# Designing a minibinder against archaeal Rpo5

The target is Rpo5, a subunit of the archaeal DNA-directed RNA polymerase, and the sequence used may be only one domain of it.

Target sequence: MPKKSKKKKVEKGKKEKLRSHSEIDITQHYLVPKHEILSEEEKKELLEKYKVKLEDLPKILITDPAISKLNPKPGDIVRIVRMDPVAGESVYYRVVIEE

Starting minibinder, 94 residues: GDEARFRRAVEILRNGGYRSPELRELLRELLASPSRRARARGVYLSLRAMYINYSYAASLLGVPVDRVRAADEESRLKEPTPERADAFADRVLQ

Predicted starting complex, target first:
Amino acid sequence: MPKKSKKKKVEKGKKEKLRSHSEIDITQHYLVPKHEILSEEEKKELLEKYKVKLEDLPKILITDPAISKLNPKPGDIVRIVRMDPVAGESVYYRVVIEE
Amino acid sequence: GDEARFRRAVEILRNGGYRSPELRELLRELLASPSRRARARGVYLSLRAMYINYSYAASLLGVPVDRVRAADEESRLKEPTPERADAFADRVLQ
Repeated sequence: MPKKSKKKKVEKGKKEKLRSHSEIDITQHYLVPKHEILSEEEKKELLEKYKVKLEDLPKILITDPAISKLNPKPGDIVRIVRMDPVAGESVYYRVVIEE
Repeated sequence: GDEARFRRAVEILRNGGYRSPELRELLRELLASPSRRARARGVYLSLRAMYINYSYAASLLGVPVDRVRAADEESRLKEPTPERADAFADRVLQ
């Protein structure tokens, strides 16, 4: 049974494909940006430079798939580097929280 | 309605729930709303969730990309709030 005819089914079987003609699919434009955990020095510099407290930053859950393999701890700051075709490189920050 | 969806989506984002299926559905419904203001609020939250880029945001609202980028500059590094979403909507829709 070495042959697979999945291609024939995919090309023919519209019923098995997602139906999204009139629906907005926000995931089609989602880019997976680079996530990295700031060092303690970088964290201190960030909070000082932008005159922000941890509680003023947007949050990210410790279990988020984008950071879980980085072994994050609550209170860590994640730097997120996003590439936008129009705006270029943009940097965002989020604080790790539980639950 | 749109207001309830918006408020719930803000709540989810403030609790770090960017991957929530509920958030994704709420934003999809806001972005599909016949109300331009509801769509602008949805765009703001979708930008905070990093689900969309500025080009797609501009196309959803029918406005120039530069206007979306300018409207987002003040709040993009800060926690989402209803007030910030409304300020974005005001700027982007004129």

Everything below is computed, not measured: the structures are models, the outcomes are predictions drawn from how a model judges each interface, and whether any of these designs really binds is unknown.

## The end of helix 3 and the loop after it

The first candidate carries A49Y, with the starting design as the reference. A49 sits in the binder's helix 3, where its small side chain only grazes the target's Y30 and R94. The mutation is expected to leave affinity about where it was, so the reference stays unchanged. Y49 now lies against the target's R94, and the binder's Y18 gains contact with L61, including a hydrogen bond to its backbone. In exchange, Y18 no longer rests on R94, and M50 loses its contact with I80. These exchanges may roughly cancel.

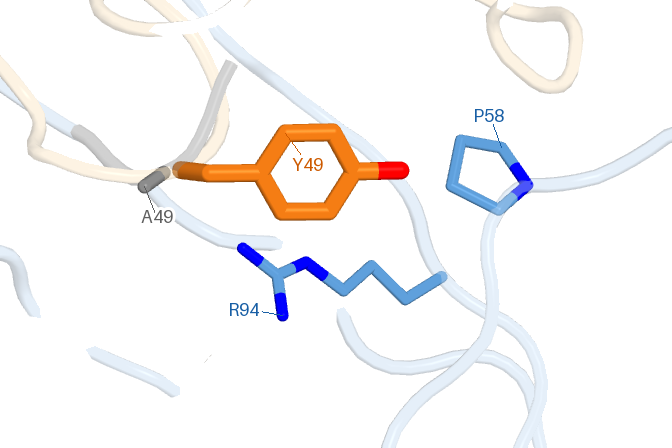
Close-up of A49Y near the target's P58 and R94, with the old side chain in gray, the new one in orange and the target's residues in blue. The close-ups each come from a single predicted structure, whose polar contacts are dashed; a bond that most other predictions lack is treated as absent in the text.

The next candidate is M50I, in the loop that follows helix 3. In the reference, M50 makes nonpolar contact with the target's P33 and I80. Predicted affinity barely moves, and the reference is kept. I50 still reaches I80 and adds R82, Y92 and R94, while its backbone hydrogen-bonds to R82. Contact with P33 is gone, as is that between the binder's L31 and the target's I24. The swap keeps a hydrophobic side chain at this position, which probably helps explain why it is tolerated.

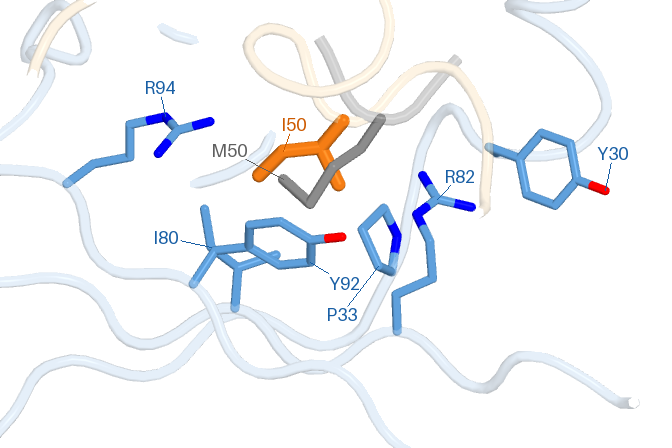
Close-up of M50I with the target's Y30, P33, I80, R82, Y92 and R94.

I52Q changes a residue in the same loop. I52 rests its side chain against the target's I26, and its backbone hydrogen-bonds to R82. This candidate is expected to bind about as well as the reference, which again stays in place. Q52 keeps the backbone bond to R82 but gives up I26. Contact with I26 also disappears from the binder's Y51 and appears at its R28 and L31. Since the backbone bond survives and neighbors take over I26, the original side chain may matter little here.

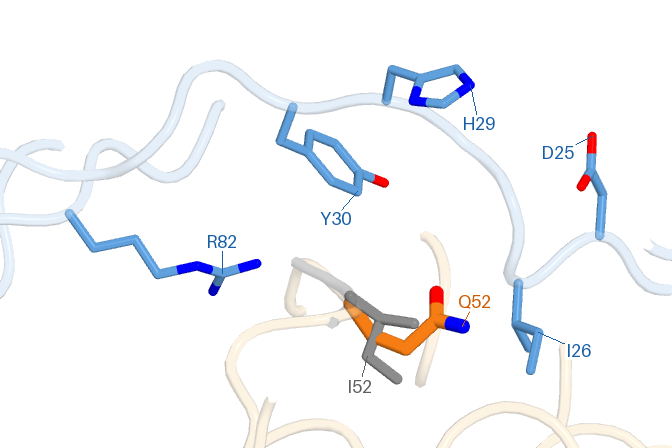
Close-up of I52Q with the target's D25, I26, H29, Y30 and R82.

## Helix 1 and the turn that follows it

G16I places a large side chain in the loop after helix 1. G16 has no side chain of its own and lies close to the target's K59, I60 and L61, with only slight contact. The mutation is expected to reduce affinity, and the reference does not change. The model gives no reliable placement for I16, so its contacts cannot be read. A plausible reason is size: isoleucine needs room that glycine does not, next to a target strand.

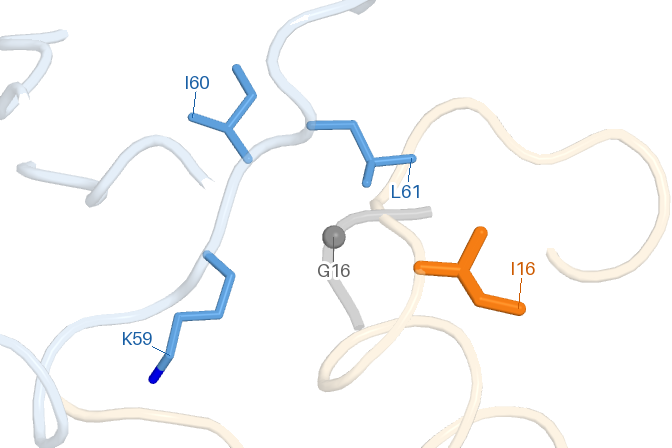
Close-up of G16I, with the variant laid onto the earlier design's pose, beside the target's K59, I60 and L61.

One residue earlier, at the end of helix 1, the candidate is N15E. N15 makes only faint contact with the target's L61 and I97. Affinity is predicted to stay much the same, and the reference is retained. E15 touches the same two residues just as lightly. A side chain with so little contact probably has little influence, even when it gains a negative charge.

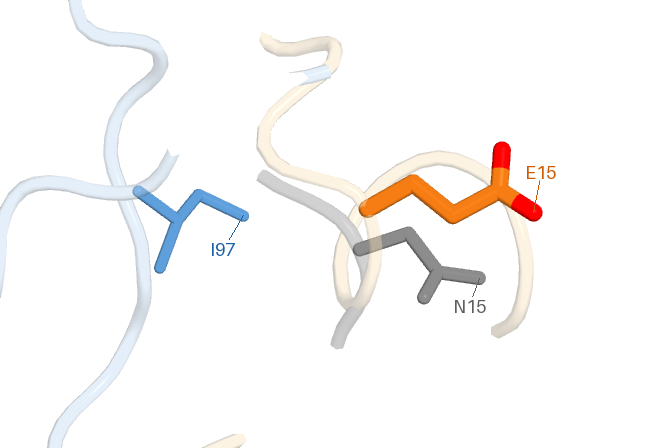
Close-up of N15E with the target's I97.

V10A lies farther back in helix 1, where V10 has no steady contact with the target. No real change in affinity is expected, and the reference carries on as before. A10 has no steady contact either, although the binder's L31 loses its hold on the target's I24. With nothing at position 10 meeting the target, trimming the side chain appears to cost little.

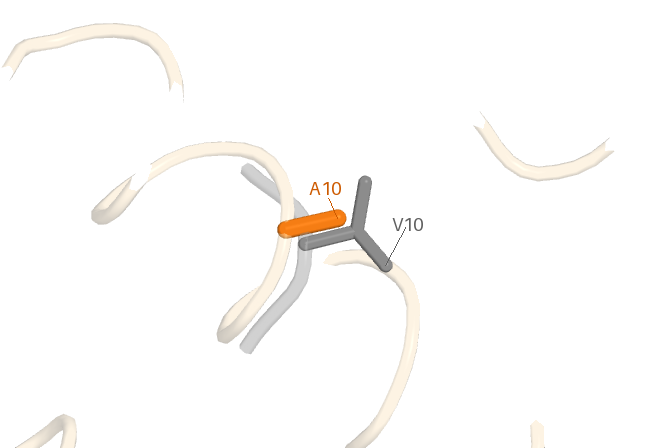
Close-up of V10A, where no target residue is close enough to be drawn.

## The loop at residues 76 to 79

R76Q shortens a side chain and removes its positive charge. R76 lies against the target's Y92, and its side chain hydrogen-bonds to the backbone of V91. The candidate is predicted to come out level with the reference, which remains the design to build on. Q76 keeps the contact with Y92 and now also rests on V91, but the hydrogen bond is lost. The retained contact may make up for the missing bond.

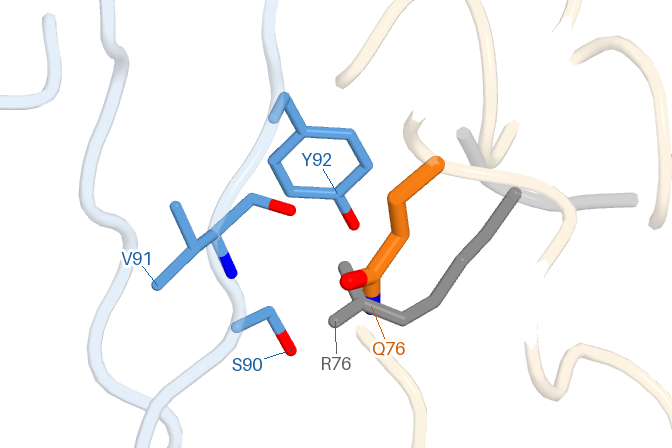
Close-up of R76Q with the target's S90, V91 and Y92.

E79I replaces an acidic residue with a hydrophobic one in the same loop. E79 forms a salt bridge with the target's K59, and its backbone pairs with that of D56. This mutation is expected to enhance affinity, so the design with E79I becomes the new reference. I79 settles against the target's P58, without the two earlier bonds. Elsewhere, the binder's R14 gains hydrogen bonds to the backbones of D56 and K59, and the backbone of L47 gains one to Y92, while R76 loses its bond to V91. Nonpolar contact with a proline suits isoleucine, and that may outweigh the lost salt bridge.

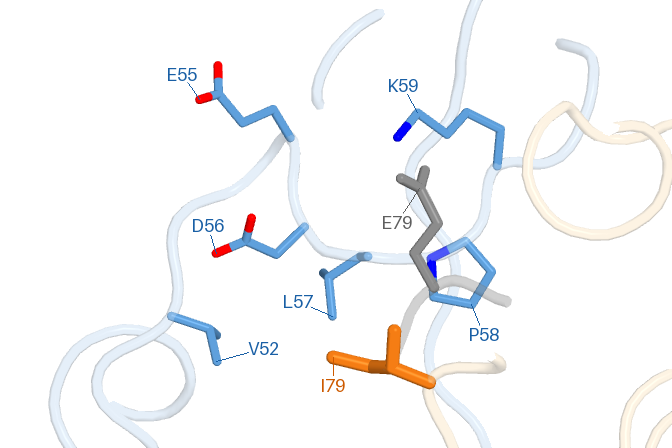
Close-up of E79I with the target's V52, E55, D56, L57, P58 and K59.

## Position 50 revisited

M50L is built on the new reference, in which M50 contacts the target's I80, R82 and Y92. Affinity is expected to fall, and the E79I design remains the reference. The binder settles differently on the target, and L50 has only a faint contact, with Y30. The new bonds from R14 and L47 vanish, while R76 recovers its contacts with V91 and Y92, and D72 gains a hydrogen bond to Y92. Leucine is as greasy as isoleucine, which was tolerated here in the starting design, so hydrophobicity alone does not explain the loss; side-chain shape may matter.

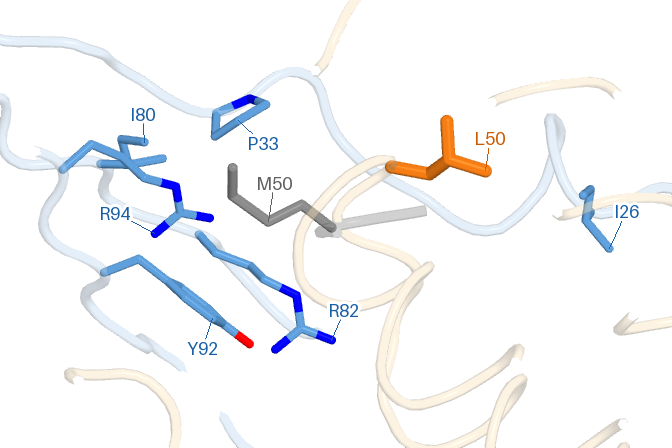
Close-up of M50L with the target's I26, P33, I80, R82, Y92 and R94.

## The G17 to R19 loop

G17A adds a single methyl group in the loop after helix 1. G17 has no steady contact with the target. The mutation is expected to enhance affinity, and G17A joins E79I in the new reference. A17 merely brushes L61, but the whole binder shifts. M50 now reaches R94, and the side chains of R69 and R76 hydrogen-bond to the backbones of A87 and V91. The bonds made by R14 and L47 are lost. The direct contact is too slight to explain the gain, which may come from the new placement.

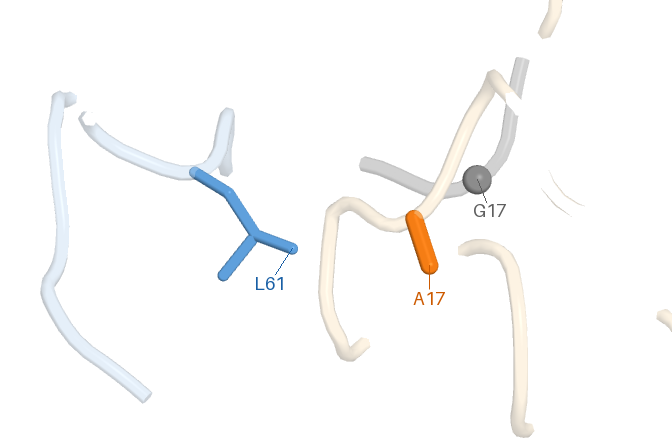
Close-up of G17A with the target's L61.

R19I lies two residues further along. R19 forms a salt bridge with the target's D64 and rests against P65. This candidate is expected to reduce affinity strongly, and the reference is unchanged. The model does not place I19 with confidence. Isoleucine carries no charge and cannot replace the salt bridge to D64, which is the likeliest reason for the drop.

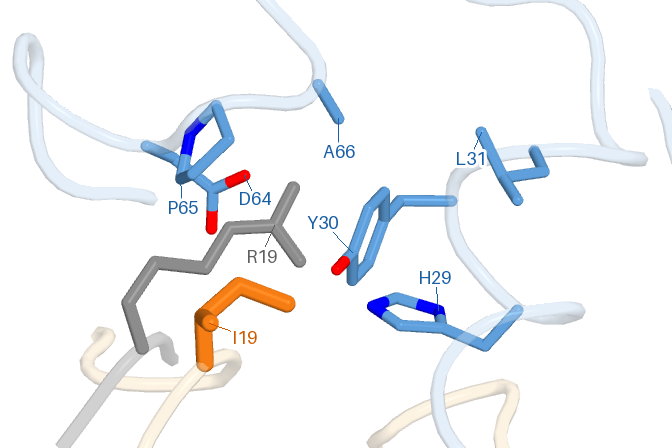
Close-up of R19I with the target's H29, Y30, L31, D64, P65 and A66.

## Helix 4, helix 3 and the loop between them

Y56D exchanges a large aromatic residue for a small acidic one in helix 4. Y56 has only light contact with the target's H21 and S22. A large loss of affinity is predicted, and the reference stays. The binder moves: its new aspartate touches I24 and hydrogen-bonds to H29, R19 turns to Y30, and L60 meets I24. Meanwhile Y18 loses its contacts with K59 and its hydrogen bond to R94. The local gains evidently do not compensate, and the loss of Y18's anchoring may be part of the reason.

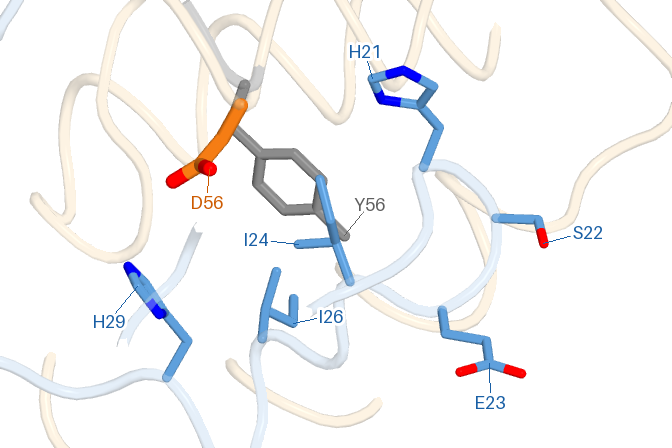
Close-up of Y56D with the target's H21, S22, E23, I24, I26 and H29.

R48H is in helix 3. The recorded contact of R48 is a hydrogen bond from its backbone to the target's R94. The mutation is expected to reduce affinity, and the reference is kept. H48 retains that backbone bond and adds contact with P58, while the binder's L47 and D72 gain hydrogen bonds to R82 and Y92. Only M50's contact with R94 is lost. On balance, these contacts do not explain the result.

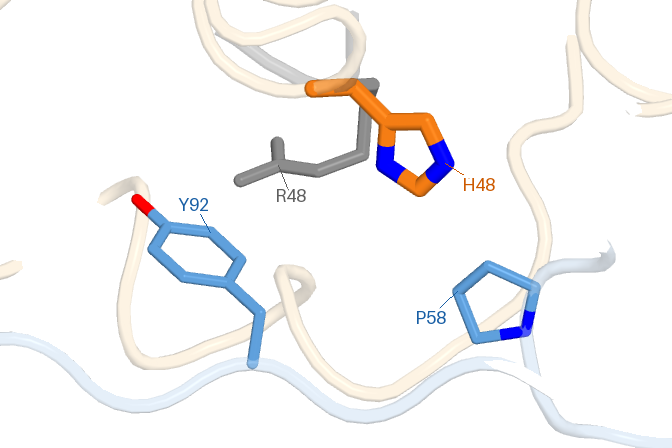
Close-up of R48H with the target's P58 and Y92.

Y51A trims an aromatic side chain in the loop between helices 3 and 4. Y51 lies against the target's I26. Affinity is expected to drop sharply, leaving the reference as it was. The binder shifts, and A51 touches H29 instead. M50 loses R94, and R69 loses its hydrogen bond to the backbone of A87. Alanine offers far less surface than tyrosine, which probably weakens the packing here.

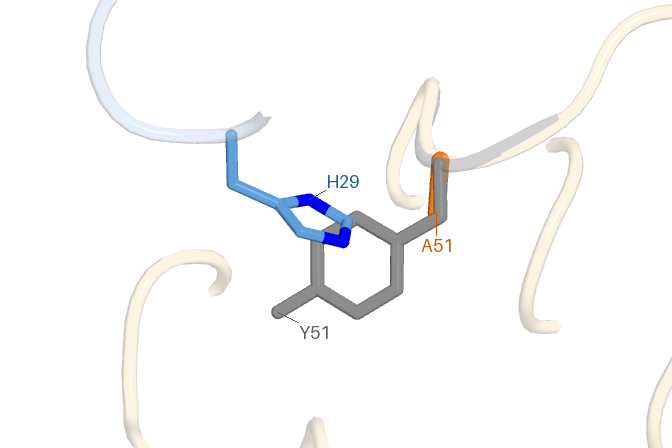
Close-up of Y51A, with the old binder laid onto the new pose, beside the target's H29.

A49S returns to helix 3 with a small polar residue in place of a small nonpolar one. In the reference, A49 just meets the target's R94. The predicted loss of affinity is large, and the reference holds. S49 meets R94 just as lightly, yet the binder has moved: Y18 now hydrogen-bonds to H35 and gives up its contacts with K59 and its bond to R94. The losses at Y18 fit the result, but nothing in the contacts shows why so small a change would cause them.

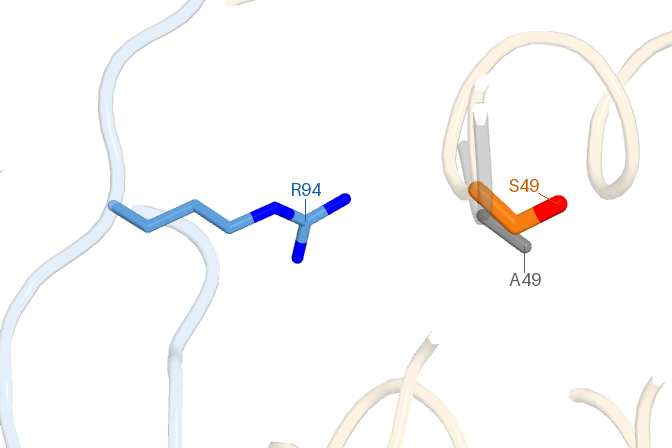
Close-up of A49S with the target's R94.

I52F puts an aromatic ring where isoleucine stood. In the reference, the steady contact of I52 is its backbone hydrogen bond to the target's R82. The candidate is expected to bind much more weakly, and the reference does not move. F52 keeps the backbone bond, but the binder shifts, costing M50 its contact with R94 and R69 its bond to A87. Phenylalanine is bulkier than isoleucine or the glutamine tolerated earlier, so crowding is a possible cause.

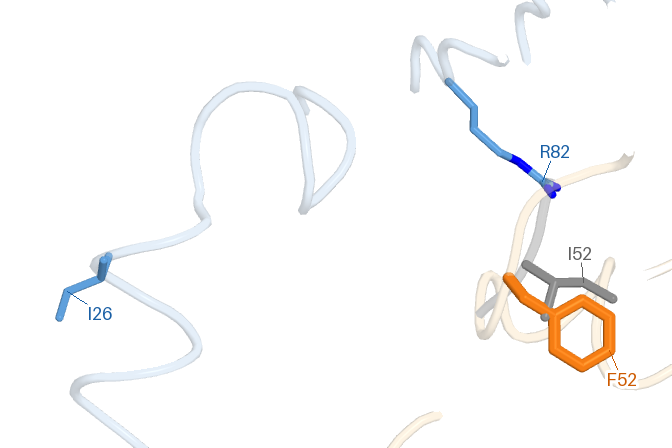
Close-up of I52F with the target's I26 and R82.

M50D brings a negative charge to position 50. M50 contacts the target's I80, Y92 and R94. Affinity is predicted to fall by a large margin, and the reference is retained. D50 forms a salt bridge with R82 as the binder shifts, and Y54 and S55 gain hydrogen bonds to Y92 and D84. A short, charged side chain is a poor substitute for methionine against I80 and Y92, and the salt bridge apparently does not repay that loss.

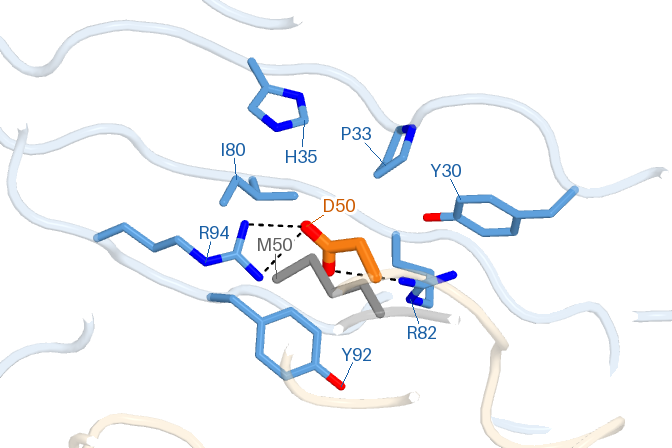
Close-up of M50D with the target's Y30, P33, H35, I80, R82, Y92 and R94.

N53L changes a polar loop residue to a hydrophobic one. N53 has slight contact with the target's R82 and D84. The mutation is expected to enhance affinity, and it is carried forward with E79I and G17A. L53 rests on D84 and P85, and the backbone of M50 gains a hydrogen bond to R82. Leucine's nonpolar side chain suits the proline, a likely contributor to the gain.

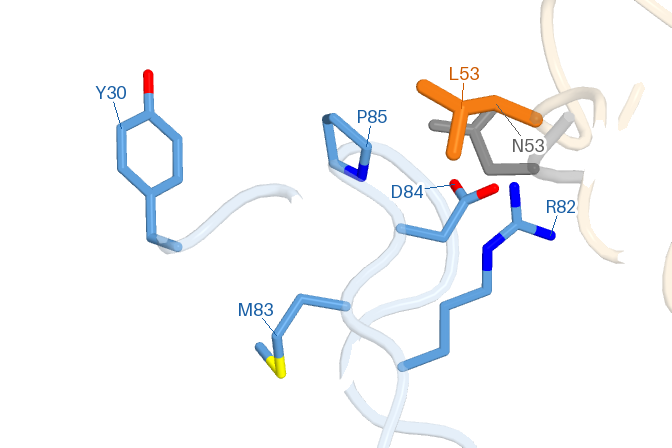
Close-up of N53L with the target's Y30, R82, M83, D84 and P85.

## The best design and what this target wants

The best design combines G17A+N53L+E79I, and its predicted affinity is far better than that of the starting design.

Final minibinder: GDEARFRRAVEILRNGAYRSPELRELLRELLASPSRRARARGVYLSLRAMYILYSYAASLLGVPVDRVRAADEESRLKIPTPERADAFADRVLQ

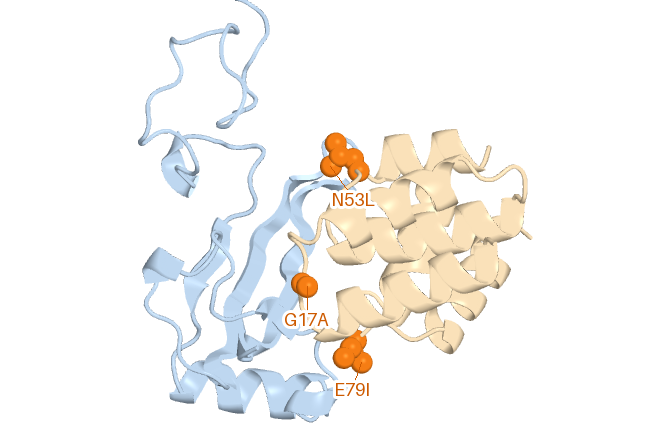
The whole final complex, with the target in pale blue, the binder in pale orange and the side chains that differ from the start shown as orange spheres.

The predictions favor a binder that holds two stretches of the target: residues 56 to 65, and the strands and loop from 80 to 94. On the first, Y18 reaches K59, I60 and R94, and R19 pairs with D64. A positive charge at 19 looks important, since isoleucine there is among the strongly unfavorable changes. Position 79 favors a hydrophobic residue beside P58, even at the price of a salt bridge to K59. Position 17 favors alanine over glycine, while isoleucine at 16 is disfavored.

On the second stretch, position 50 calls for a nonpolar side chain of the right shape. Methionine serves throughout and isoleucine was neutral in the starting design, but leucine and especially aspartate are disfavored in later ones. Position 53 favors leucine near P85. Y54, V65 and R69 also meet the target's residues 84 to 87. R76 contacts V91 and Y92, though glutamine was tolerated there in the starting design.

Between these contacts, the predictions favor keeping Y51 and Y56 and avoiding phenylalanine at 52, serine at 49 and histidine at 48. The tolerance of glutamine at 52 and tyrosine at 49 was seen only in the starting design, so it may not carry over to the final one. The broad lesson is to add nonpolar contact beside P58 and P85, keep the charge that meets D64, and be wary of changes that cost Y18 its hold on K59 and R94.